Side-chain swaps in a nanobody modelled against Bacteroidota phosphoglycerate mutase

The surface covered by the nanobody consisted mainly of two helical stretches of phosphoglycerate mutase, a glycolytic enzyme, together with a nearby loop and the end of the chain. It combined exposed hydrophobic side chains with several lysines and an arginine.

Target sequence: MKTIFLLRHAKSDWSNKELLDYNRPLNNRGLKDASFMSKLLKDKLSFIEAVYSSTATRAEQTTHFFAKEFGIKKEDVYWKKEIYDYHYEMQKLIRILLTIENRFQQVLFVGHNPGISEMAFYLCGEPCITMPTCCILKIELQINHWEEISANCGNYIFQEYPKKYKNK

Starting nanobody: QVQLQESGGGLVQPGGSLRLSCAASGSIDNLIAMGWYRQDPGKGRELVALIIDDDLYTYAGSVKGRFTISRDNAKNTVYLEMSSLKPEDTAVYYCNAQDSEYYEDYDGFWGQGTQVTVSS

Predicted starting complex, target first:
Amino acid sequence: MKTIFLLRHAKSDWSNKELLDYNRPLNNRGLKDASFMSKLLKDKLSFIEAVYSSTATRAEQTTHFFAKEFGIKKEDVYWKKEIYDYHYEMQKLIRILLTIENRFQQVLFVGHNPGISEMAFYLCGEPCITMPTCCILKIELQINHWEEISANCGNYIFQEYPKKYKNK
Amino acid sequence: QVQLQESGGGLVQPGGSLRLSCAASGSIDNLIAMGWYRQDPGKGRELVALIIDDDLYTYAGSVKGRFTISRDNAKNTVYLEMSSLKPEDTAVYYCNAQDSEYYEDYDGFWGQGTQVTVSS
Repeated sequence: MKTIFLLRHAKSDWSNKELLDYNRPLNNRGLKDASFMSKLLKDKLSFIEAVYSSTATRAEQTTHFFAKEFGIKKEDVYWKKEIYDYHYEMQKLIRILLTIENRFQQVLFVGHNPGISEMAFYLCGEPCITMPTCCILKIELQINHWEEISANCGNYIFQEYPKKYKNK
Repeated sequence: QVQLQESGGGLVQPGGSLRLSCAASGSIDNLIAMGWYRQDPGKGRELVALIIDDDLYTYAGSVKGRFTISRDNAKNTVYLEMSSLKPEDTAVYYCNAQDSEYYEDYDGFWGQGTQVTVSS
């Protein structure tokens, strides 16, 4: 059995309109949400074996908090610009999943909408609402090798996102 | 609660250099990020430079290679070393700090601002 945790990057800063989208950082809400959600995920899990992440600035910053909580050094993260490049091309994102090393059983995958939400639906068929920023979605894949990924090969287990924990 | 004390602004010629300082005090144990923002008259604040957990450094594209953010952990002070200053760098510069507490107030803590003016 393989397990994937899909994470959409936290909320972005739109204050600088001259910035290339690839370089757009998190806003202050995104920083707090990423810090909070990384600790929440750590409280639910003993370990994550690998992190595959988009290289866009907002994804890198989001991944920083999660990798730190699980003791994964920045140089050990699998940084994939393709996760940013293919965020409108869900089938190409799936091909990235096929390349995950089979020694990894529990993997965190950090990406962008709409592709990451479409990938979630492809894997488990659940009517997962469009993943909000900093949303974590756990899917247990009924496969022994990452190359076996196909439509509806997984079971939705849980979804966590910042708004669940706001009372005001 | 976190108090931020800024200093180091001033008037400088194009091509000149300045160093801004931001000293943090109070409940600083849970800070996850500190950085500098700037504001042109009549516009919103924009990010200039950010340090996340002393590990990840981010710069606005317009200042990359000219500005350097750093932190002295013993003094809980963040610096912005500004070089090769241009007239478009003229702004009020604000220090901001974010903590790990989840209070539904995402604004964080702000200094009072320090004016930087680049004029020939």

All structures and outcomes here were computed, and none reflects a measured affinity. Residues are numbered sequentially along each chain rather than by an antibody convention.

In the starting model, the binder's CDR2 lay against target Leu31, Glu60, Gln61, His64, Phe65 and Lys68, joined at Leu31 and Phe65 by Ile32 of CDR1. CDR3 covered target Asn28, Arg29, Lys32, Asp33, Phe36, Tyr165 and Lys166. From the framework, binder Tyr37 hydrogen-bonded to target Asn28, and binder Leu47 rested on target Pro25. Each mutant was made from, and compared with, the template, meaning the best design up to that point.

1. Q98E, in CDR3, lowered the predicted affinity. Binder Gln98 had packed against target Asn28, whereas the glutamate lay against target Lys32 and formed a salt bridge with it. Binder Asp99 already paired with that lysine in the template, so a second acid may have added too little to make up for leaving Asn28.

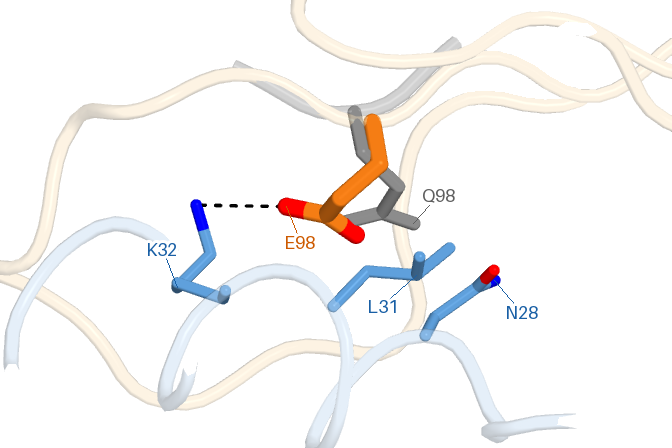
Q98E beside target Asn28, Leu31 and Lys32, with the old side chain gray, the new one orange and target residues blue. In every panel, a dashed line is a polar contact in that particular model; the description keeps to bonds found in a majority of the models.

2. T58R, in CDR2, was strongly disfavored by the calculation. Binder Thr58 had hydrogen-bonded to target Gln61, but the arginine mutant could not be placed reliably on the target. A positive charge may be unwelcome on this lysine- and arginine-bearing surface, although no contacts were available to test that idea.

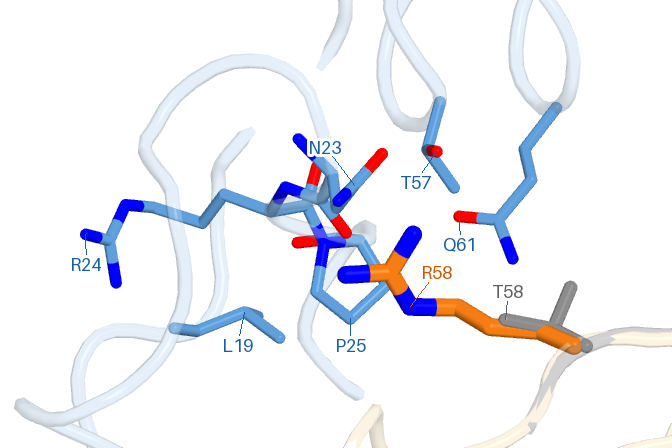
T58R superposed on the template's pose, near target Pro25, Thr57 and Gln61.

3. With A33P/I52G, computed binding went down sharply and no dependable complex emerged. Binder Ala33, in CDR1, had only grazed target Leu31, while Ile52, in CDR2, had packed against target Leu31, Gln61, His64 and Phe65. Glycine would leave that largely hydrophobic patch uncovered, and proline could distort the backbone nearby. Either swap might have been responsible.

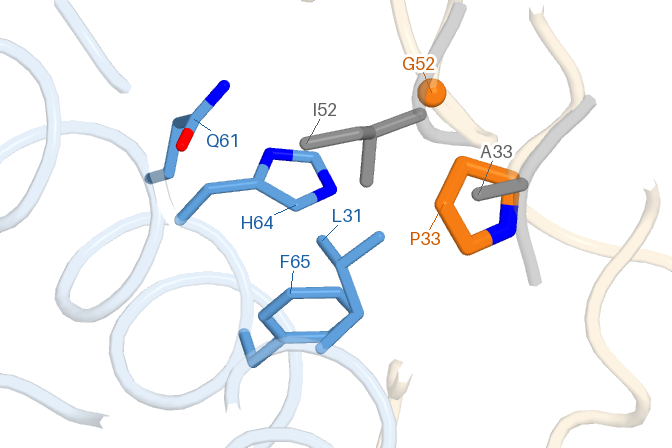
A33P/I52G overlaid on the template's pose, with target Leu31, Gln61, His64 and Phe65.

4. L56P/S100T came out far behind in the prediction. Binder Leu56, in CDR2, had lain across target Glu60, Gln61 and His64, and Ser100, in CDR3, had made only glancing contact with target Ser35 and Lys39. The mutant's position on the target was uncertain. Proline shortens the side chain and constrains the backbone, making it the likelier cause, but the swaps were not separated.

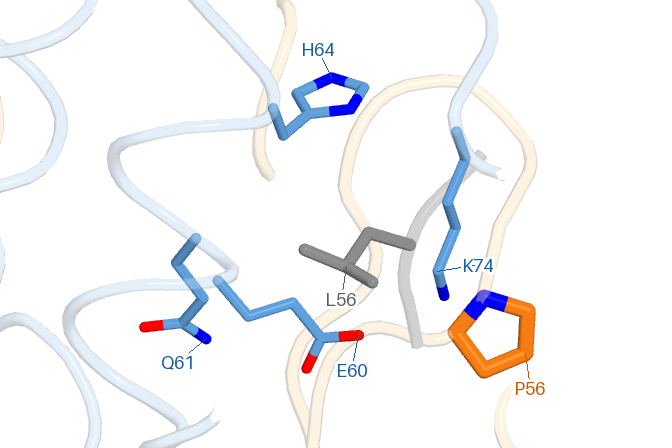
L56P placed in the template's pose, beside target Glu60, Gln61 and His64.

5. Predicted affinity fell steeply for I32V/Y102L, which yielded no trustworthy binding geometry. In the template, binder Ile32 of CDR1 packed on target Leu31 and Phe65. Tyr102 of CDR3 hydrogen-bonded to target Asp33 and packed against it and against Phe36, Tyr165 and Lys166. Both replacements were smaller and may have weakened the two patches at once.

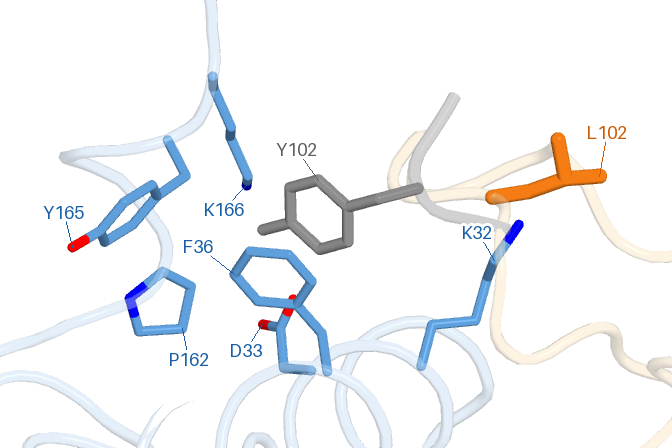
Y102L superposed on the template's pose, among target Asp33, Phe36, Tyr165 and Lys166.

6. Y106D, in CDR3, left computed binding essentially unchanged. Binder Tyr106 had packed on target Arg29, Lys32 and Lys166 and hydrogen-bonded to Lys166. The aspartate gave up these contacts for a salt bridge with Lys32. Charge pairing apparently compensated for the lost ring, and the template was kept.

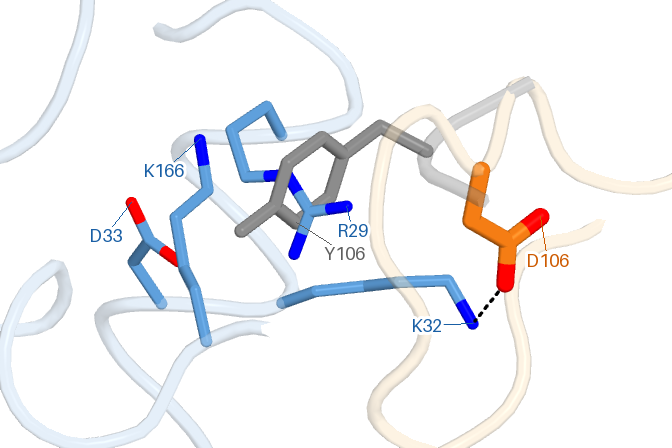
Y106D with target Arg29, Lys32, Asp33 and Lys166.

7. D53S/Y106I was expected to hurt considerably, and the mutant found no convincing pose. Binder Asp53, in CDR2, had formed a hydrogen bond with target His64 and a salt bridge with Lys68. Serine lacked its charge, while isoleucine at binder position 106 offered the basic target residues there neither a ring nor an acid. The share of each swap remained unknown.

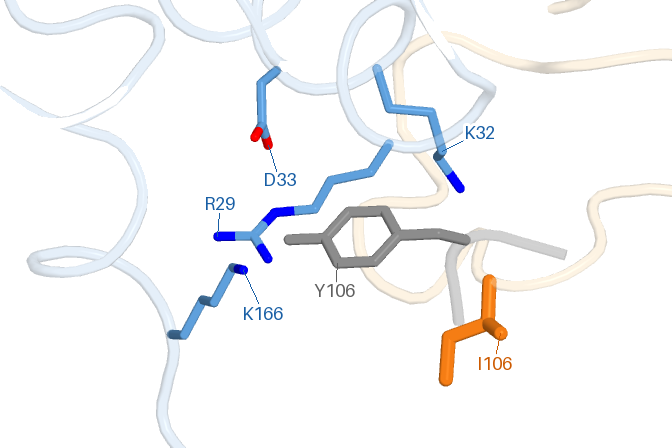
Y106I overlaid on the template's pose, near target Arg29, Lys32 and Lys166.

8. D55K, in CDR2, caused a large drop in predicted affinity. Binder Asp55 had rested against target His64, close to Lys68, and the lysine mutant could not be positioned with confidence. Repulsion from Lys68 was a plausible explanation, since the swap reversed the charge beside it.

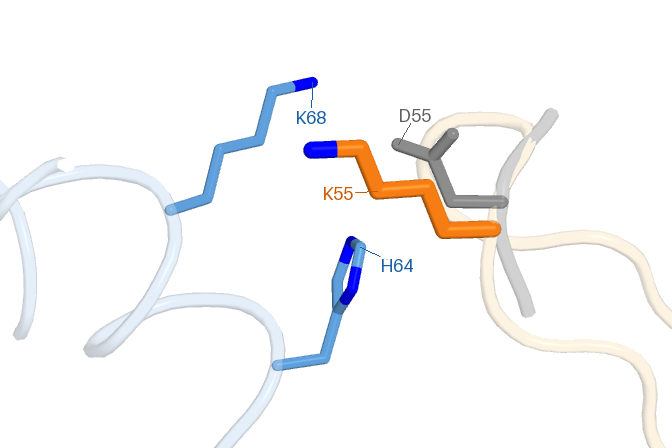
D55K placed in the template's pose, next to target His64 and Lys68.

9. Q98L, in CDR3, raised the predicted affinity. Like the glutamine, binder Leu98 packed on target Asn28, but it also reached Leu31 and Lys32. Taken with Q98E, this suggested a site better served by nonpolar contact with Leu31 and the hydrocarbon stem of Lys32 than by another charge. This mutant became the template.

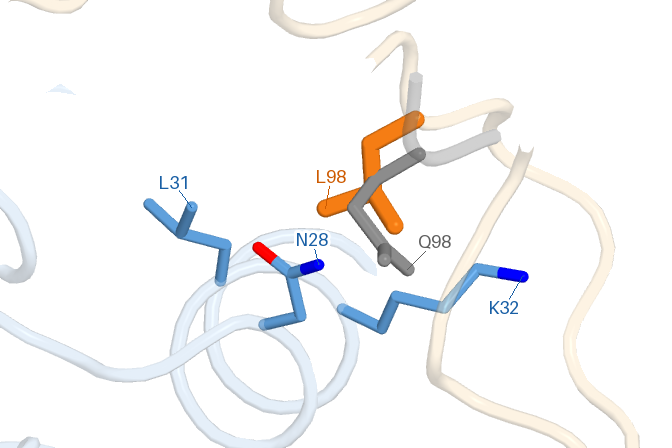
Q98L against target Asn28, Leu31 and Lys32.

10. E101D/Y106D, both in CDR3, came out ahead in the prediction. Binder position 101 kept its backbone hydrogen bond to target Lys32. Binder Asp106 still packed on target Arg29 and replaced the tyrosine's packing on Lys32 and Lys166 with a salt bridge to Lys166. Elsewhere, binder Tyr102 gained a backbone hydrogen bond to Lys166, while binder Asp53 lost packing on target Lys68. Y106D alone had been neutral before Leu98 was present, so the gain could not be assigned to either swap. Both were carried forward.

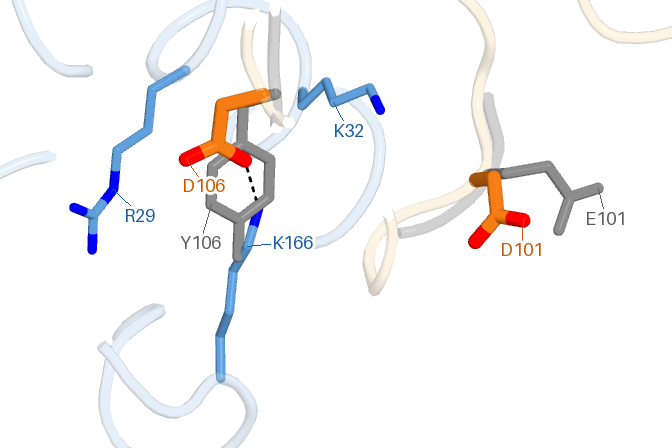
E101D/Y106D with target Arg29, Lys32 and Lys166.

11. E104Y, in CDR3, made no appreciable difference to computed binding. Binder Glu104 only brushed target Lys32 and Lys166 in this template, and the tyrosine made no persistent contact. The position seemed peripheral, and the swap was not retained.

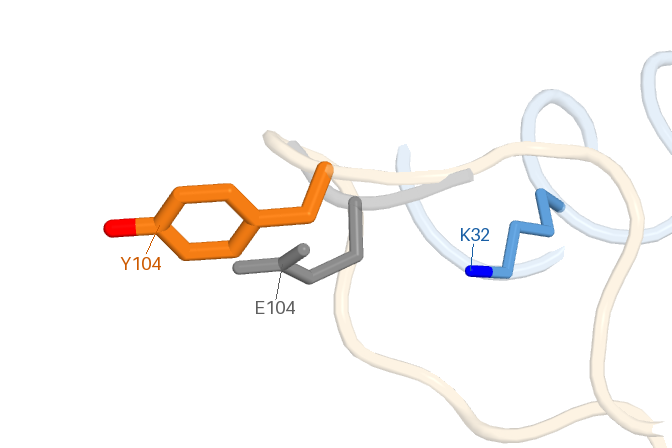
E104Y near target Lys32.

12. Computed binding went down with D99L, in CDR3. Binder Asp99 had formed a salt bridge with target Lys32, which the leucine scarcely reached. Binder Glu104 gained a backbone hydrogen bond to that lysine, but binder Tyr102 lost its own to target Lys166. Unlike neighboring position 98, this site appeared to need the charge.

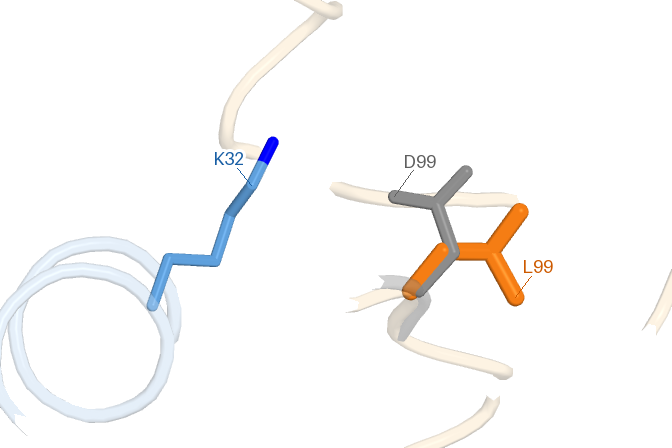
D99L beside target Lys32.

13. Y102F, in CDR3, finished level with the template in the prediction. Without the hydroxyl, the hydrogen bond to target Asp33 disappeared. The ring still packed on target Asp33, Phe36 and Lys166, now touching Pro162 and Tyr165 instead of Lys32, and the backbone hydrogen bond moved from Lys166 to Arg29. Gains elsewhere included a salt bridge from binder Asp105 to target Arg29. The hydroxyl therefore seemed dispensable, though the template kept its tyrosine.

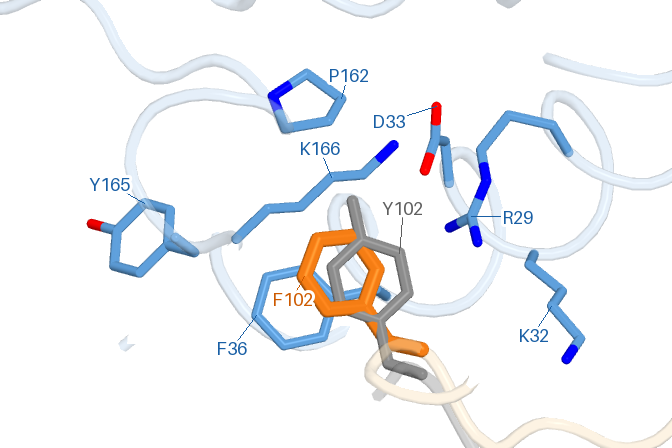
Y102F among target Arg29, Asp33, Phe36, Pro162, Tyr165 and Lys166.

14. T58Y, in CDR2, was favored by the calculation. The threonine's hydrogen bond to target Gln61 gave way to packing of binder Tyr58 on target Pro25 and Thr57, and binder Leu56 lost contact with target Glu60. Aromatic rings often pack well against proline, which may have outweighed both losses. The result also suggested that T58R had not suffered simply from bulk or the missing hydrogen bond. Tyr58 entered the template.

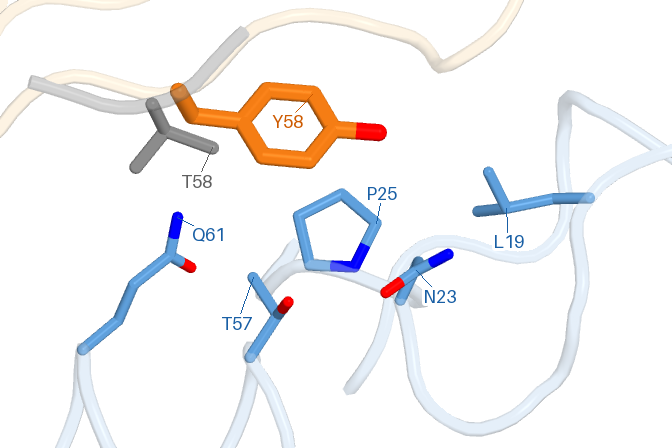
T58Y with target Pro25, Thr57 and Gln61.

15. Predicted affinity fell with Y102E/E104Y, both in CDR3. Binder Glu102 held no stable contact, forfeiting the tyrosine's hydrogen bonds and its packing on target Lys32, Asp33, Phe36 and Lys166. Binder Tyr104 did settle against Lys166. Because E104Y alone had been neutral on the previous template, the loss probably arose at position 102, where an acid replaced the ring near target Asp33.

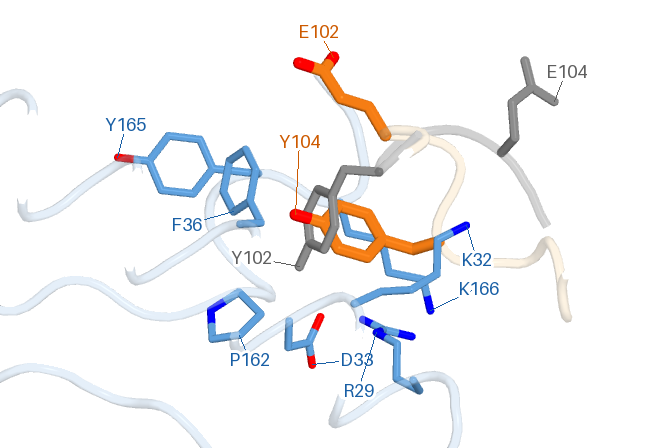
Y102E/E104Y with target Lys32, Asp33, Phe36 and Lys166.

16. L56A/Y102F came out behind in the prediction. In CDR2, binder Ala56 lost the leucine's packing on target Gln61 and His64, while Phe102 in CDR3 made the same contacts as in mutant 13. Binder Ile32, Ile52 and Asp53 picked up some packing, but binder Tyr37 and Asn96 lost their hydrogen bonds to target Asn28, and binder Leu47 left target Pro25. Since Y102F had earlier been neutral, shortening Leu56 was the more probable cause.

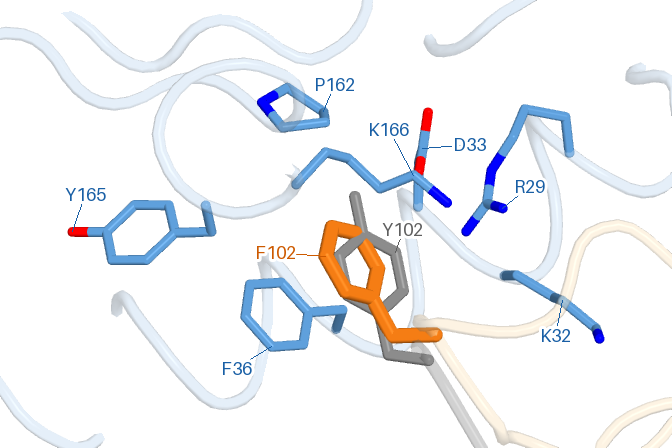
The Y102F swap of this mutant, with target Arg29, Asp33, Phe36, Tyr165 and Lys166.

17. D53I, in CDR2, left predicted affinity about where it was. Binder Ile53 packed on target His64 and Phe65, replacing the aspartate's hydrogen bond to His64 and salt bridge to Lys68. Binder Ile52 and Asp55 gained hydrogen bonds to His64, while the contacts of binder Leu47 with target Pro25 and binder Asn96 with target Asn28 were lost. Gains and losses apparently balanced, and the swap was not adopted.

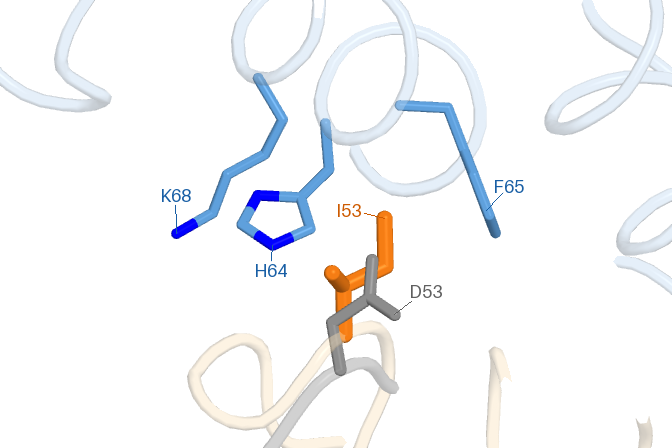
D53I beside target His64, Phe65 and Lys68.

The best design overall was mutant 14, carrying T58Y/Q98L/E101D/Y106D. It came out far ahead of the starting nanobody in the prediction, with a confidently modelled interface.

Final nanobody: QVQLQESGGGLVQPGGSLRLSCAASGSIDNLIAMGWYRQDPGKGRELVALIIDDDLYYYAGSVKGRFTISRDNAKNTVYLEMSSLKPEDTAVYYCNALDSDYYEDDDGFWGQGTQVTVSS

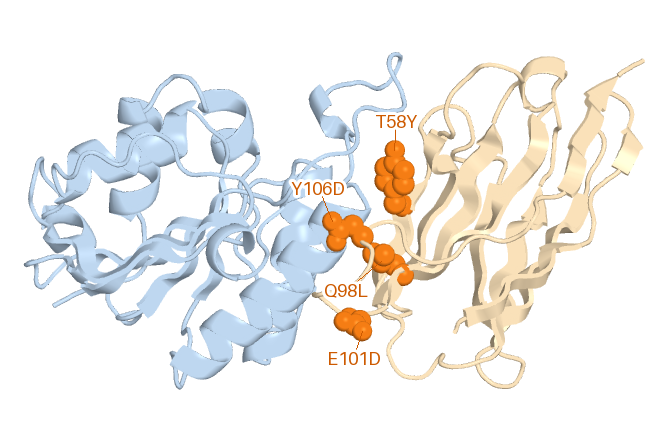
The whole final complex, with the target pale blue, the binder pale orange and side chains that differ from the start as orange spheres.

Against this target, the predictions favored nonpolar packing on the helices, flanked by acidic side chains. Leucine suited binder position 98, over target Asn28, Leu31 and Lys32, and tyrosine suited position 58, over target Pro25 and Thr57. Binder Ile32, Ile52 and Leu56 covered the region around target Leu31, Gln61, His64 and Phe65, and binder position 102 was best given an aromatic ring against target Phe36. The evidence for these last positions came mostly from double swaps. Binder Tyr37 and Asn96 supplied hydrogen bonds to target Asn28 but were never varied.

Acids were favored at binder position 99, paired with target Lys32, and at position 55, paired in the final model with target Lys68. Binder Asp106, introduced together with Asp101, finally formed salt bridges with target Arg29, Lys166 and Lys168. Binder position 53 tolerated either aspartate or isoleucine, and position 104 either glutamate or tyrosine. The calculations argued against positive charges at binder positions 55 and 58, acids at 98 and probably 102, and combinations that shortened the hydrophobic side chains or introduced proline.